# Fitting a nanobody to a Vibrio ribosomal subunit interface protein

This site on a Vibrio ribosomal subunit interface protein posed a mixed chemical problem. Aromatic rings, a valine and a methionine offered greasy surface to bury, while an arginine and acidic side chains needed polar partners to make up for any water they lost.

Target sequence: MQITSMHVDITPSMKTLIEEKFAHIQGHFHSIDQEKCHIIYHESYRLFEVELTVHLDHEQLFTKKSNATFAIALQEATQAVLHSLEKHKTKLSTKHQNHHHNEPM

Starting nanobody: QVQLQESGGGLVQPGGSLRLSCSASGSNLNIANFGWYRQALGKQRELVANIFIEGATNYIDSVKGRFTISRDNAKNMVYLQMNSLKPEDTAVYFCNALRVKSLFSPDAYDYWGQGTQVTVSS

Predicted starting complex, target first:
Amino acid sequence: MQITSMHVDITPSMKTLIEEKFAHIQGHFHSIDQEKCHIIYHESYRLFEVELTVHLDHEQLFTKKSNATFAIALQEATQAVLHSLEKHKTKLSTKHQNHHHNEPM
Amino acid sequence: QVQLQESGGGLVQPGGSLRLSCSASGSNLNIANFGWYRQALGKQRELVANIFIEGATNYIDSVKGRFTISRDNAKNMVYLQMNSLKPEDTAVYFCNALRVKSLFSPDAYDYWGQGTQVTVSS
Repeated sequence: MQITSMHVDITPSMKTLIEEKFAHIQGHFHSIDQEKCHIIYHESYRLFEVELTVHLDHEQLFTKKSNATFAIALQEATQAVLHSLEKHKTKLSTKHQNHHHNEPM
Repeated sequence: QVQLQESGGGLVQPGGSLRLSCSASGSNLNIANFGWYRQALGKQRELVANIFIEGATNYIDSVKGRFTISRDNAKNMVYLQMNSLKPEDTAVYFCNALRVKSLFSPDAYDYWGQGTQVTVSS
């Protein structure tokens, strides 16, 4: 797990919250091999931007969300990446199912 | 509905120190972000530092290592410790609070103090 930031210094409490979100994601998807979180504070818009990158099955899933508070931006990014992982899981299940159906009896 | 009161400004010699304080009062104080901004004569107001409810901070480059922002969430106070002051730090310093209406709403409201003068001269 890698955490980076721009224009904001990450606190232990922020790190703990990020770790909790990644533990939740890993609890639903055991094939995840790498997770990255990048946090940017945009002073001109008064917004946090949270980018989550998740690596699995030699693929990369990326989400980006913004909010006036870090906690909400992180929550929304977490929900978006979980949604993307569910779609990826369904795609893999369909591929394996089609492979089995094509086999001779 | 949020009132901000600054204190701690004054006249100081180059190399000196000042500590600015800002108290926030009012009802339903959900302050996501406190900030110190400054405005020198004839210039636009500029950010100096932010501190967020999580305790994270942001500083402009010209004050890094010299200024320290801190907050006390229980008292709704924000502080700016200014060390190694230079003549170019001379400005009116304003406290800013970004209040969020709701945990799940994008609505945020800026509140500003009246400002406190900091003068750094020999």

Numbering runs sequentially along each chain and follows no antibody scheme. All structures and outcomes here were computed rather than measured.

In the starting model, the binder's CDR2 covered the greasy patch, with Phe52 against target Val8, Tyr41 and Phe48. From CDR3, binder Asn96, Leu98 and Asp110 gathered around target Arg46. Every replacement was made in the binder, and each mutant was compared with the current lead, initially this starting design.

## CDR3 near target Thr69 and Ile72

The first mutant had proline in place of Val100, which grazed target Thr69. The replacement was predicted to weaken binding greatly and was dropped. No reliable pose emerged. Proline restricts the backbone and removes an amide hydrogen, so it may have distorted the loop.

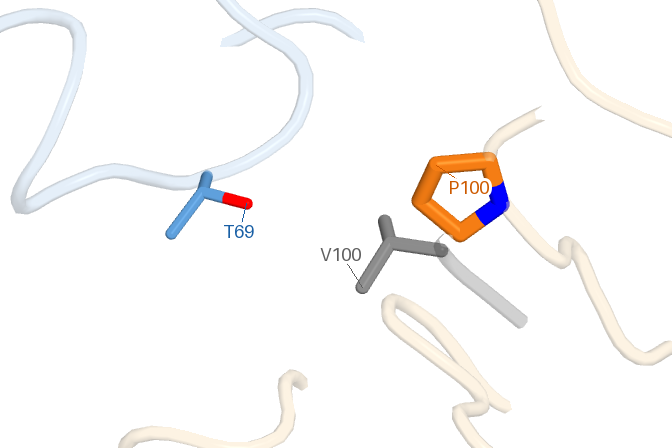
Proline (orange) in place of Val100 (gray), with target Thr69 in blue. Only one of the repeated predictions is pictured each time, with dashes for its possible hydrogen bonds; some don't hold up in repeat predictions, and the text doesn't count them.

Next came valine in place of Arg99 and glycine in place of Ser102, neither of which had touched the target consistently. Scoring suggested far better binding, and this mutant became the current lead. Val99 still had no steady partner, and Gly102 only brushed target Ile72, but hydrogen bonds shifted elsewhere. Binder Asn33 switched from target Tyr41 to the backbone of target Ala68, and binder Asn58 gained bonds to target Glu43 and the backbone of target His7. Binder Tyr37 lost its bond to target Glu43, as did binder Thr57 its backbone pairing with target Asp9. A changed CDR3 perhaps let the nanobody settle differently, though neither replacement could be credited alone.

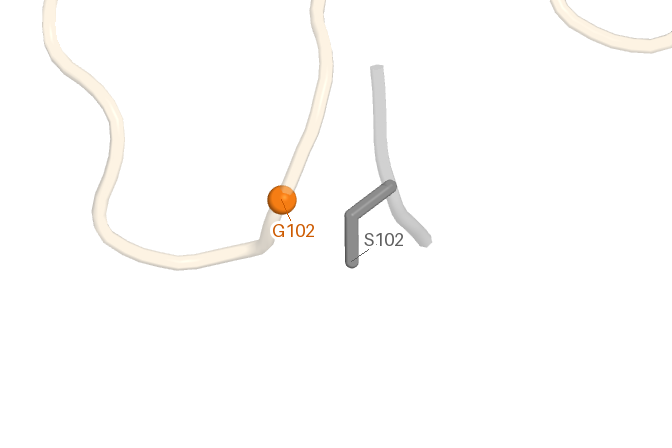
Glycine in place of Ser102, with the old binder laid onto the new pose and no target residue near enough to draw.

## Around target Arg46 and the aromatic patch

One mutant combined leucine in place of Ala56 with tyrosine in place of Asn96. The alanine had lightly touched target Val8, Asp9, Thr11 and Met14, and the asparagine had hydrogen-bonded to target Arg46. With both replacements, the modelled complex appeared far less stable than the current lead. It had no dependable pose, and either larger side chain could have crowded the interface.

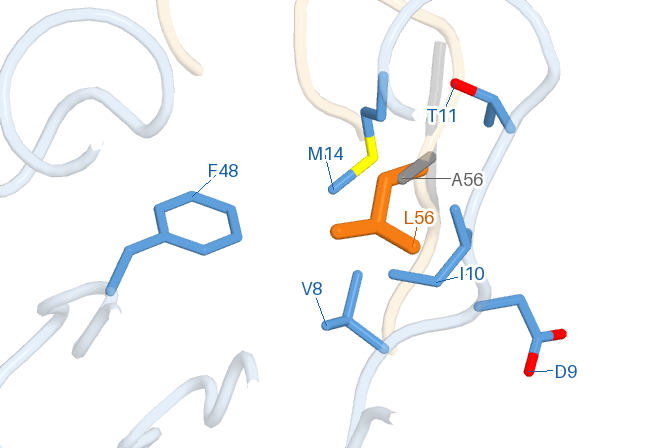
Leucine in place of Ala56, overlaid on the earlier pose near target Val8, Asp9, Thr11 and Met14.

Tryptophan in place of Asp110 changed the residue that formed a salt bridge with target Arg46. Set against the current lead, this mutant was a far weaker predicted binder. It could not be placed with confidence, plausibly because a bulky neutral ring cannot balance arginine's charge.

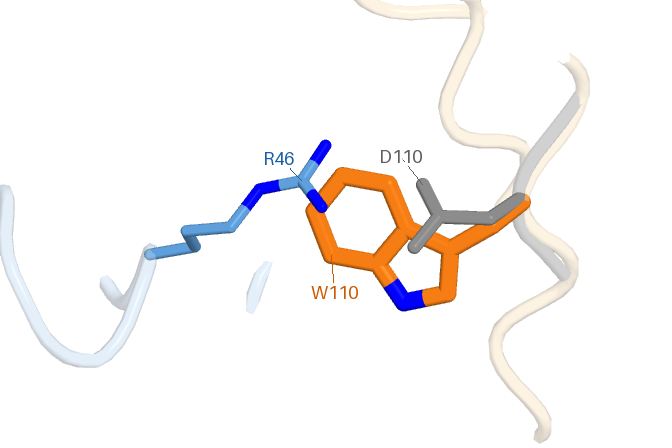
Tryptophan in place of Asp110, overlaid on the earlier pose beside target Arg46.

Valine in place of Tyr59 came with isoleucine in place of Leu98. The tyrosine had skimmed target Glu43, while the leucine had rested against target Arg46. The pair sharply weakened predicted binding and left the pose uncertain. Isoleucine branches closer to the backbone and may have fitted the arginine poorly, but losing the tyrosine ring could also have been responsible.

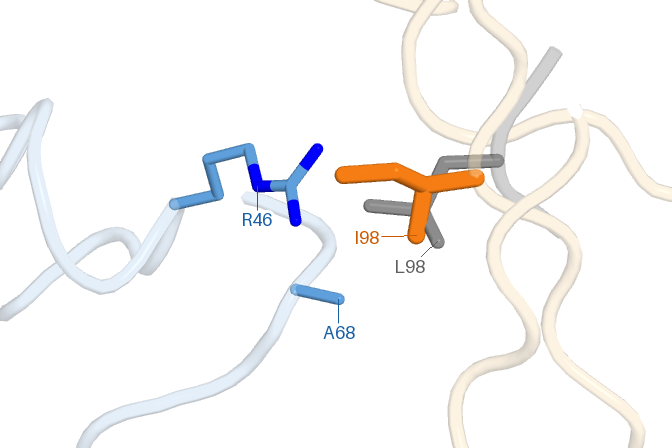
Isoleucine in place of Leu98, with target Arg46 and Ala68.

Tyrosine in place of Asn96 was then tried alone, again changing a hydrogen-bond partner of target Arg46. The calculation suggested far poorer binding, with no trustworthy pose. This replacement was therefore damaging even without leucine at position 56. Tyrosine can form hydrogen bonds, but its hydroxyl probably reached too far to stand in for the short amide.

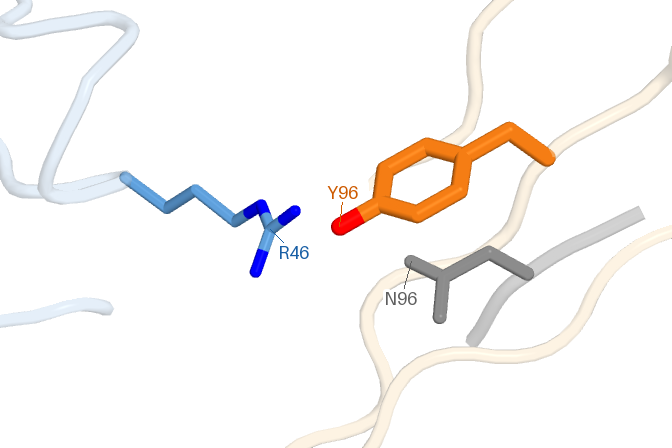
Tyrosine in place of Asn96, with target Arg46.

Another mutant carried tyrosine in place of Phe52 and asparagine in place of Leu98. The phenylalanine had nestled against target Val8, Tyr41 and Phe48, and the leucine against target Arg46. The predicted complex looked much less stable than the current lead, and its geometry was unresolved. Both replacements put polar groups at packing positions, where burial without a partner may have been costly.

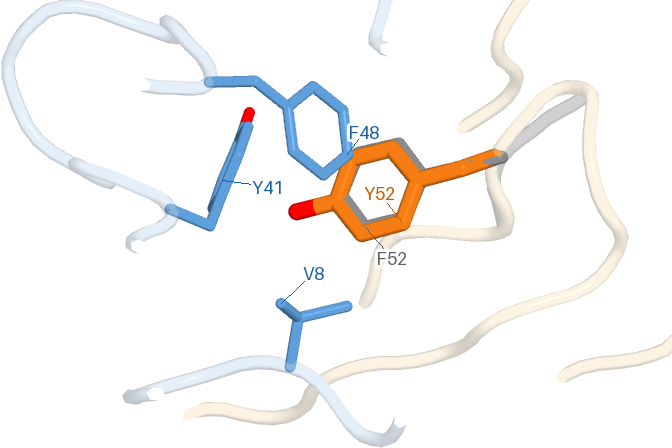
Tyrosine in place of Phe52, overlaid on the earlier pose with target Val8, Tyr41 and Phe48.

Lysine in place of Asp110 reversed the charge facing target Arg46. This mutant was computed to be a much weaker binder than the current lead. No convincing pose was found, consistent with a salt bridge giving way to repulsion between positive charges.

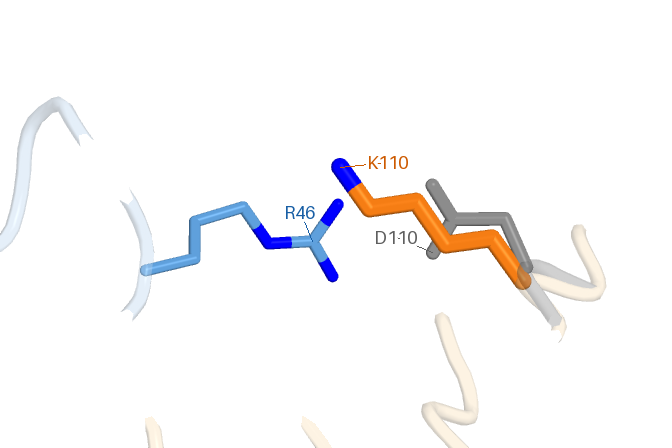
Lysine in place of Asp110, overlaid on the earlier pose beside target Arg46.

Serine in place of Ala56 added a hydroxyl where the methyl had grazed target Val8, Asp9, Thr11 and Met14. It weakened modelled binding by a wide margin. The serine packed against target Met14, and several contacts reverted to their starting arrangement. Binder Asn33 returned to target Tyr41, binder Thr57 paired again with target Asp9, and binder Asn58 traded both new hydrogen bonds for packing against target His7. Even this small addition seemed enough to shift how CDR2 sat.

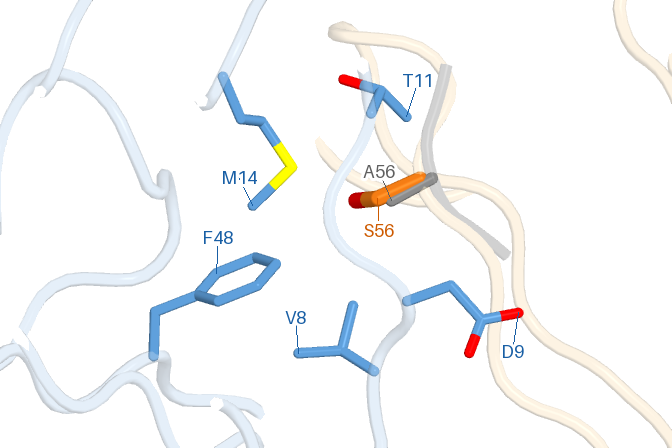
Serine in place of Ala56, with target Val8, Asp9, Thr11, Met14 and Phe48.

Leucine in place of Phe52 and glutamate in place of Asp110 altered the contacts with the target's aromatic patch and Arg46, respectively. Scoring pointed to far poorer binding, and the pose was unreliable. Hydrophobicity and charge were both preserved, so ring shape or side-chain length probably mattered at one position at least.

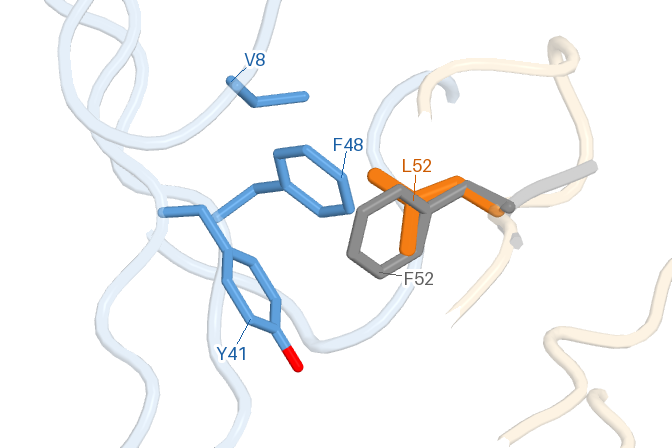
Leucine in place of Phe52, overlaid on the earlier pose with target Val8, Tyr41 and Phe48.

## Along CDR3 and the CDR2 turn

Threonine in place of Phe104 changed a CDR3 residue with no consistent target contact. Carrying it, the modelled complex appeared more stable, and the mutant became the current lead, retaining Val99 and Gly102. The threonine made no steady contact either, so the contacts did not explain the gain.

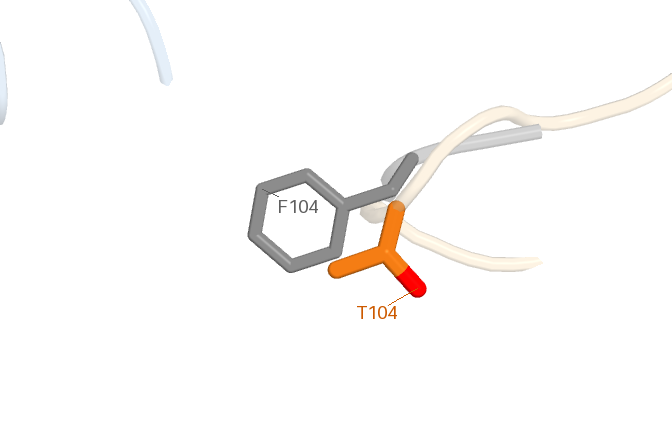
Threonine in place of Phe104, with no target residue near enough to draw.

Serine in place of Gly55, which brushed target Thr11, was paired with leucine in place of Asp110, the charged partner of target Arg46. Relative to the current lead, this was a far weaker predicted binder, without a settled pose. Losing the salt bridge was a likely cause, though the serine's share remained unknown.

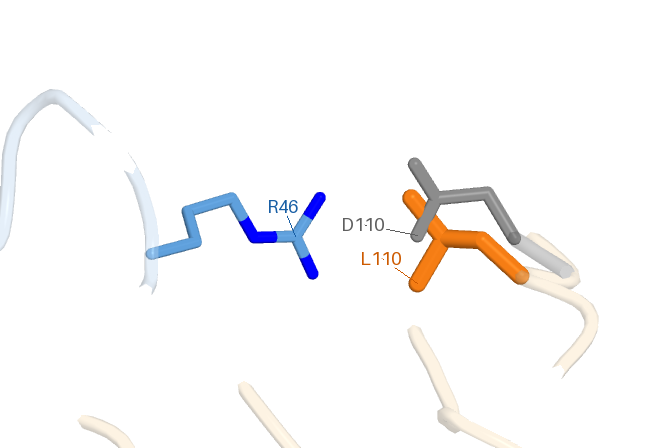
Leucine in place of Asp110, overlaid on the earlier pose beside target Arg46.

Tyrosine in place of Gly55 and asparagine in place of Ala56 enlarged two neighbours that lightly touched the target around Thr11. Together they were predicted to weaken binding severely. New contacts could not be assigned, but the turn may have lacked room or depended on glycine's backbone freedom.

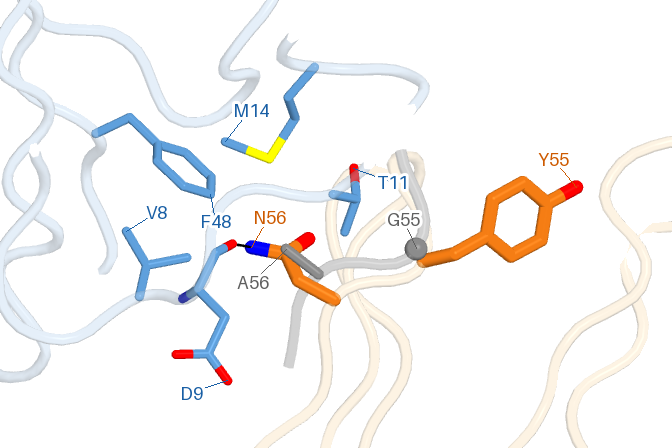
Tyrosine in place of Gly55 and asparagine in place of Ala56, with target Val8, Asp9, Thr11, Met14 and Phe48.

Asparagine in place of Phe52 accompanied proline in place of Val100. The ring had covered the target's aromatic patch, and the valine now skimmed target Asn67, Ala68, Thr69 and Ile72. The calculation indicated much poorer binding and gave no firm pose. Proline had already fared badly in the starting design, and removing the ring's packing may have added to the damage.

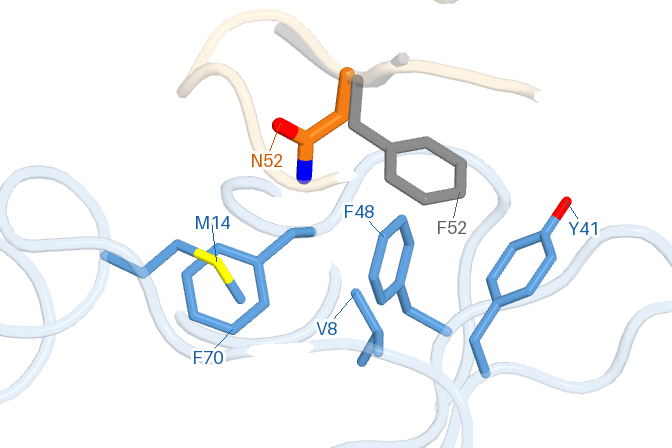
Asparagine in place of Phe52, overlaid on the earlier pose with target Val8, Met14, Tyr41, Phe48 and Phe70.

Lysine in place of Ala56 and glutamine in place of Val100 lengthened two side chains that had made glancing contacts near target Met14 and Thr69, respectively. The computed complex appeared far less stable than the current lead, with no clear docking arrangement. Either position may have been unable to accommodate a long polar group.

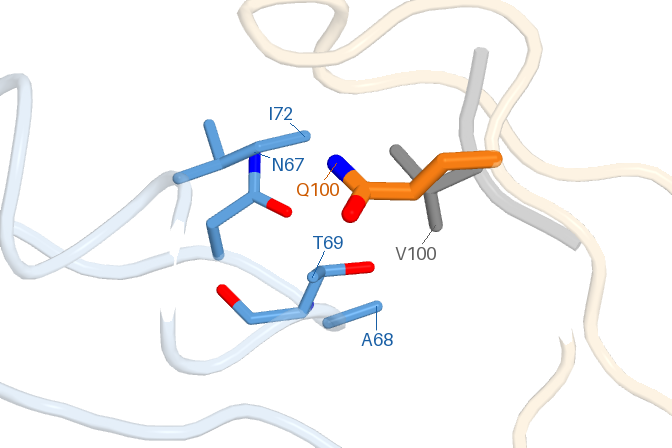
Glutamine in place of Val100, overlaid on the earlier pose with target Asn67, Ala68, Thr69 and Ile72.

## The CDR3 partners of target Arg46

Lysine in place of Asp110, the salt-bridge partner of target Arg46, came up again, now alongside binder Thr104. Compared with the current lead, the mutant was expected to bind far more weakly. The pose was again indeterminate, presumably because of the same charge conflict.

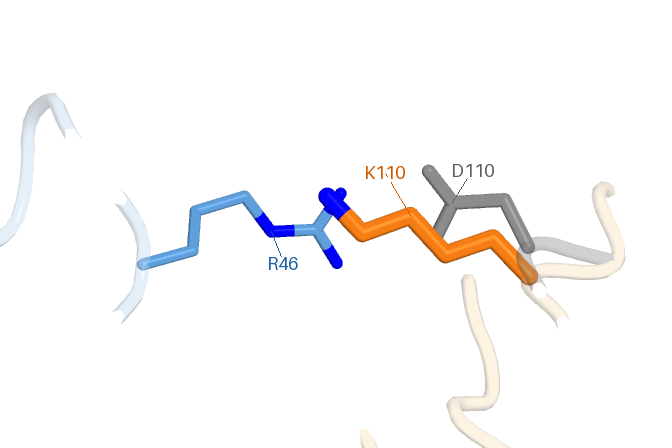
Lysine in place of Asp110, superimposed on the earlier pose with target Arg46.

Tyrosine in place of Leu98 put a ring where the leucine had lain against target Arg46. It greatly weakened predicted binding. The tyrosine still packed against that arginine, while binder Ala56 pressed onto target Met14 and binder Thr57 regained its backbone bond to target Asp9. That bond had also returned with serine at position 56, suggesting that the ring nudged the nanobody toward its starting placement.

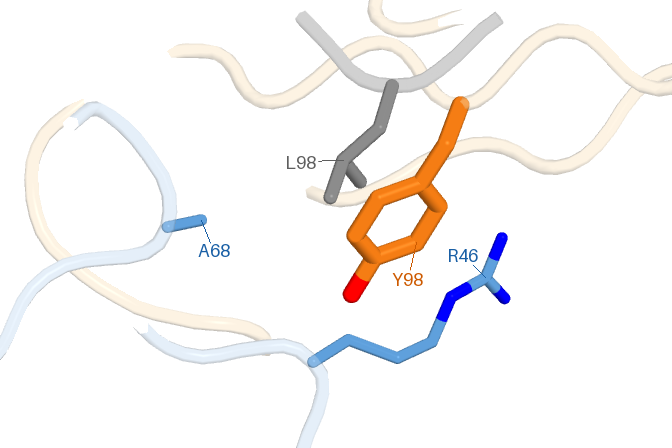
Tyrosine in place of Leu98, with target Arg46 and Ala68.

## The whole interface

The best design carried valine in place of Arg99, glycine in place of Ser102 and threonine in place of Phe104. It was predicted to bind far better than the start, with a confidently modelled interface.

Final sequence: QVQLQESGGGLVQPGGSLRLSCSASGSNLNIANFGWYRQALGKQRELVANIFIEGATNYIDSVKGRFTISRDNAKNMVYLQMNSLKPEDTAVYFCNALVVKGLTSPDAYDYWGQGTQVTVSS

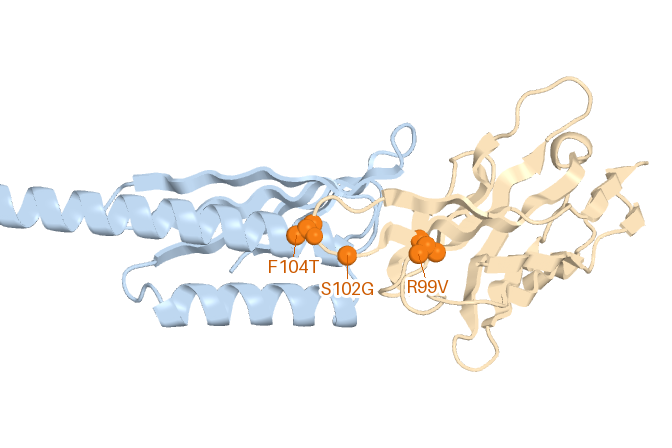
The final complex, with the target pale blue, the binder pale orange and side chains that differ from the start as orange spheres.

The predictions favored surrounding target Arg46 with a short amide at binder position 96, leucine at 98 and aspartate at 110, joined in the final model by a hydrogen bond from binder Tyr37. They also favored keeping binder Phe52 on target Val8, Tyr41 and Phe48, although that ring was never replaced alone.

Around this core, binder Glu54 lay against target Met14 and Phe70, binder Leu47 against target Glu43, and binder Leu103 against target Ile72. The amides of binder Asn33 and Asn58 bonded to the target backbone, and the latter also to target Glu43. None of these supporting positions was varied.

The predictions argued against losing the negative charge at binder position 110, putting tyrosine at 96 or 98, introducing proline at 100, or enlarging Ala56. Enlarging Gly55 also fared poorly, but only paired replacements tested it. What they favored was leaving the main contact residues intact while moving to smaller, uncharged residues at CDR3 positions that had made no steady contact with the target.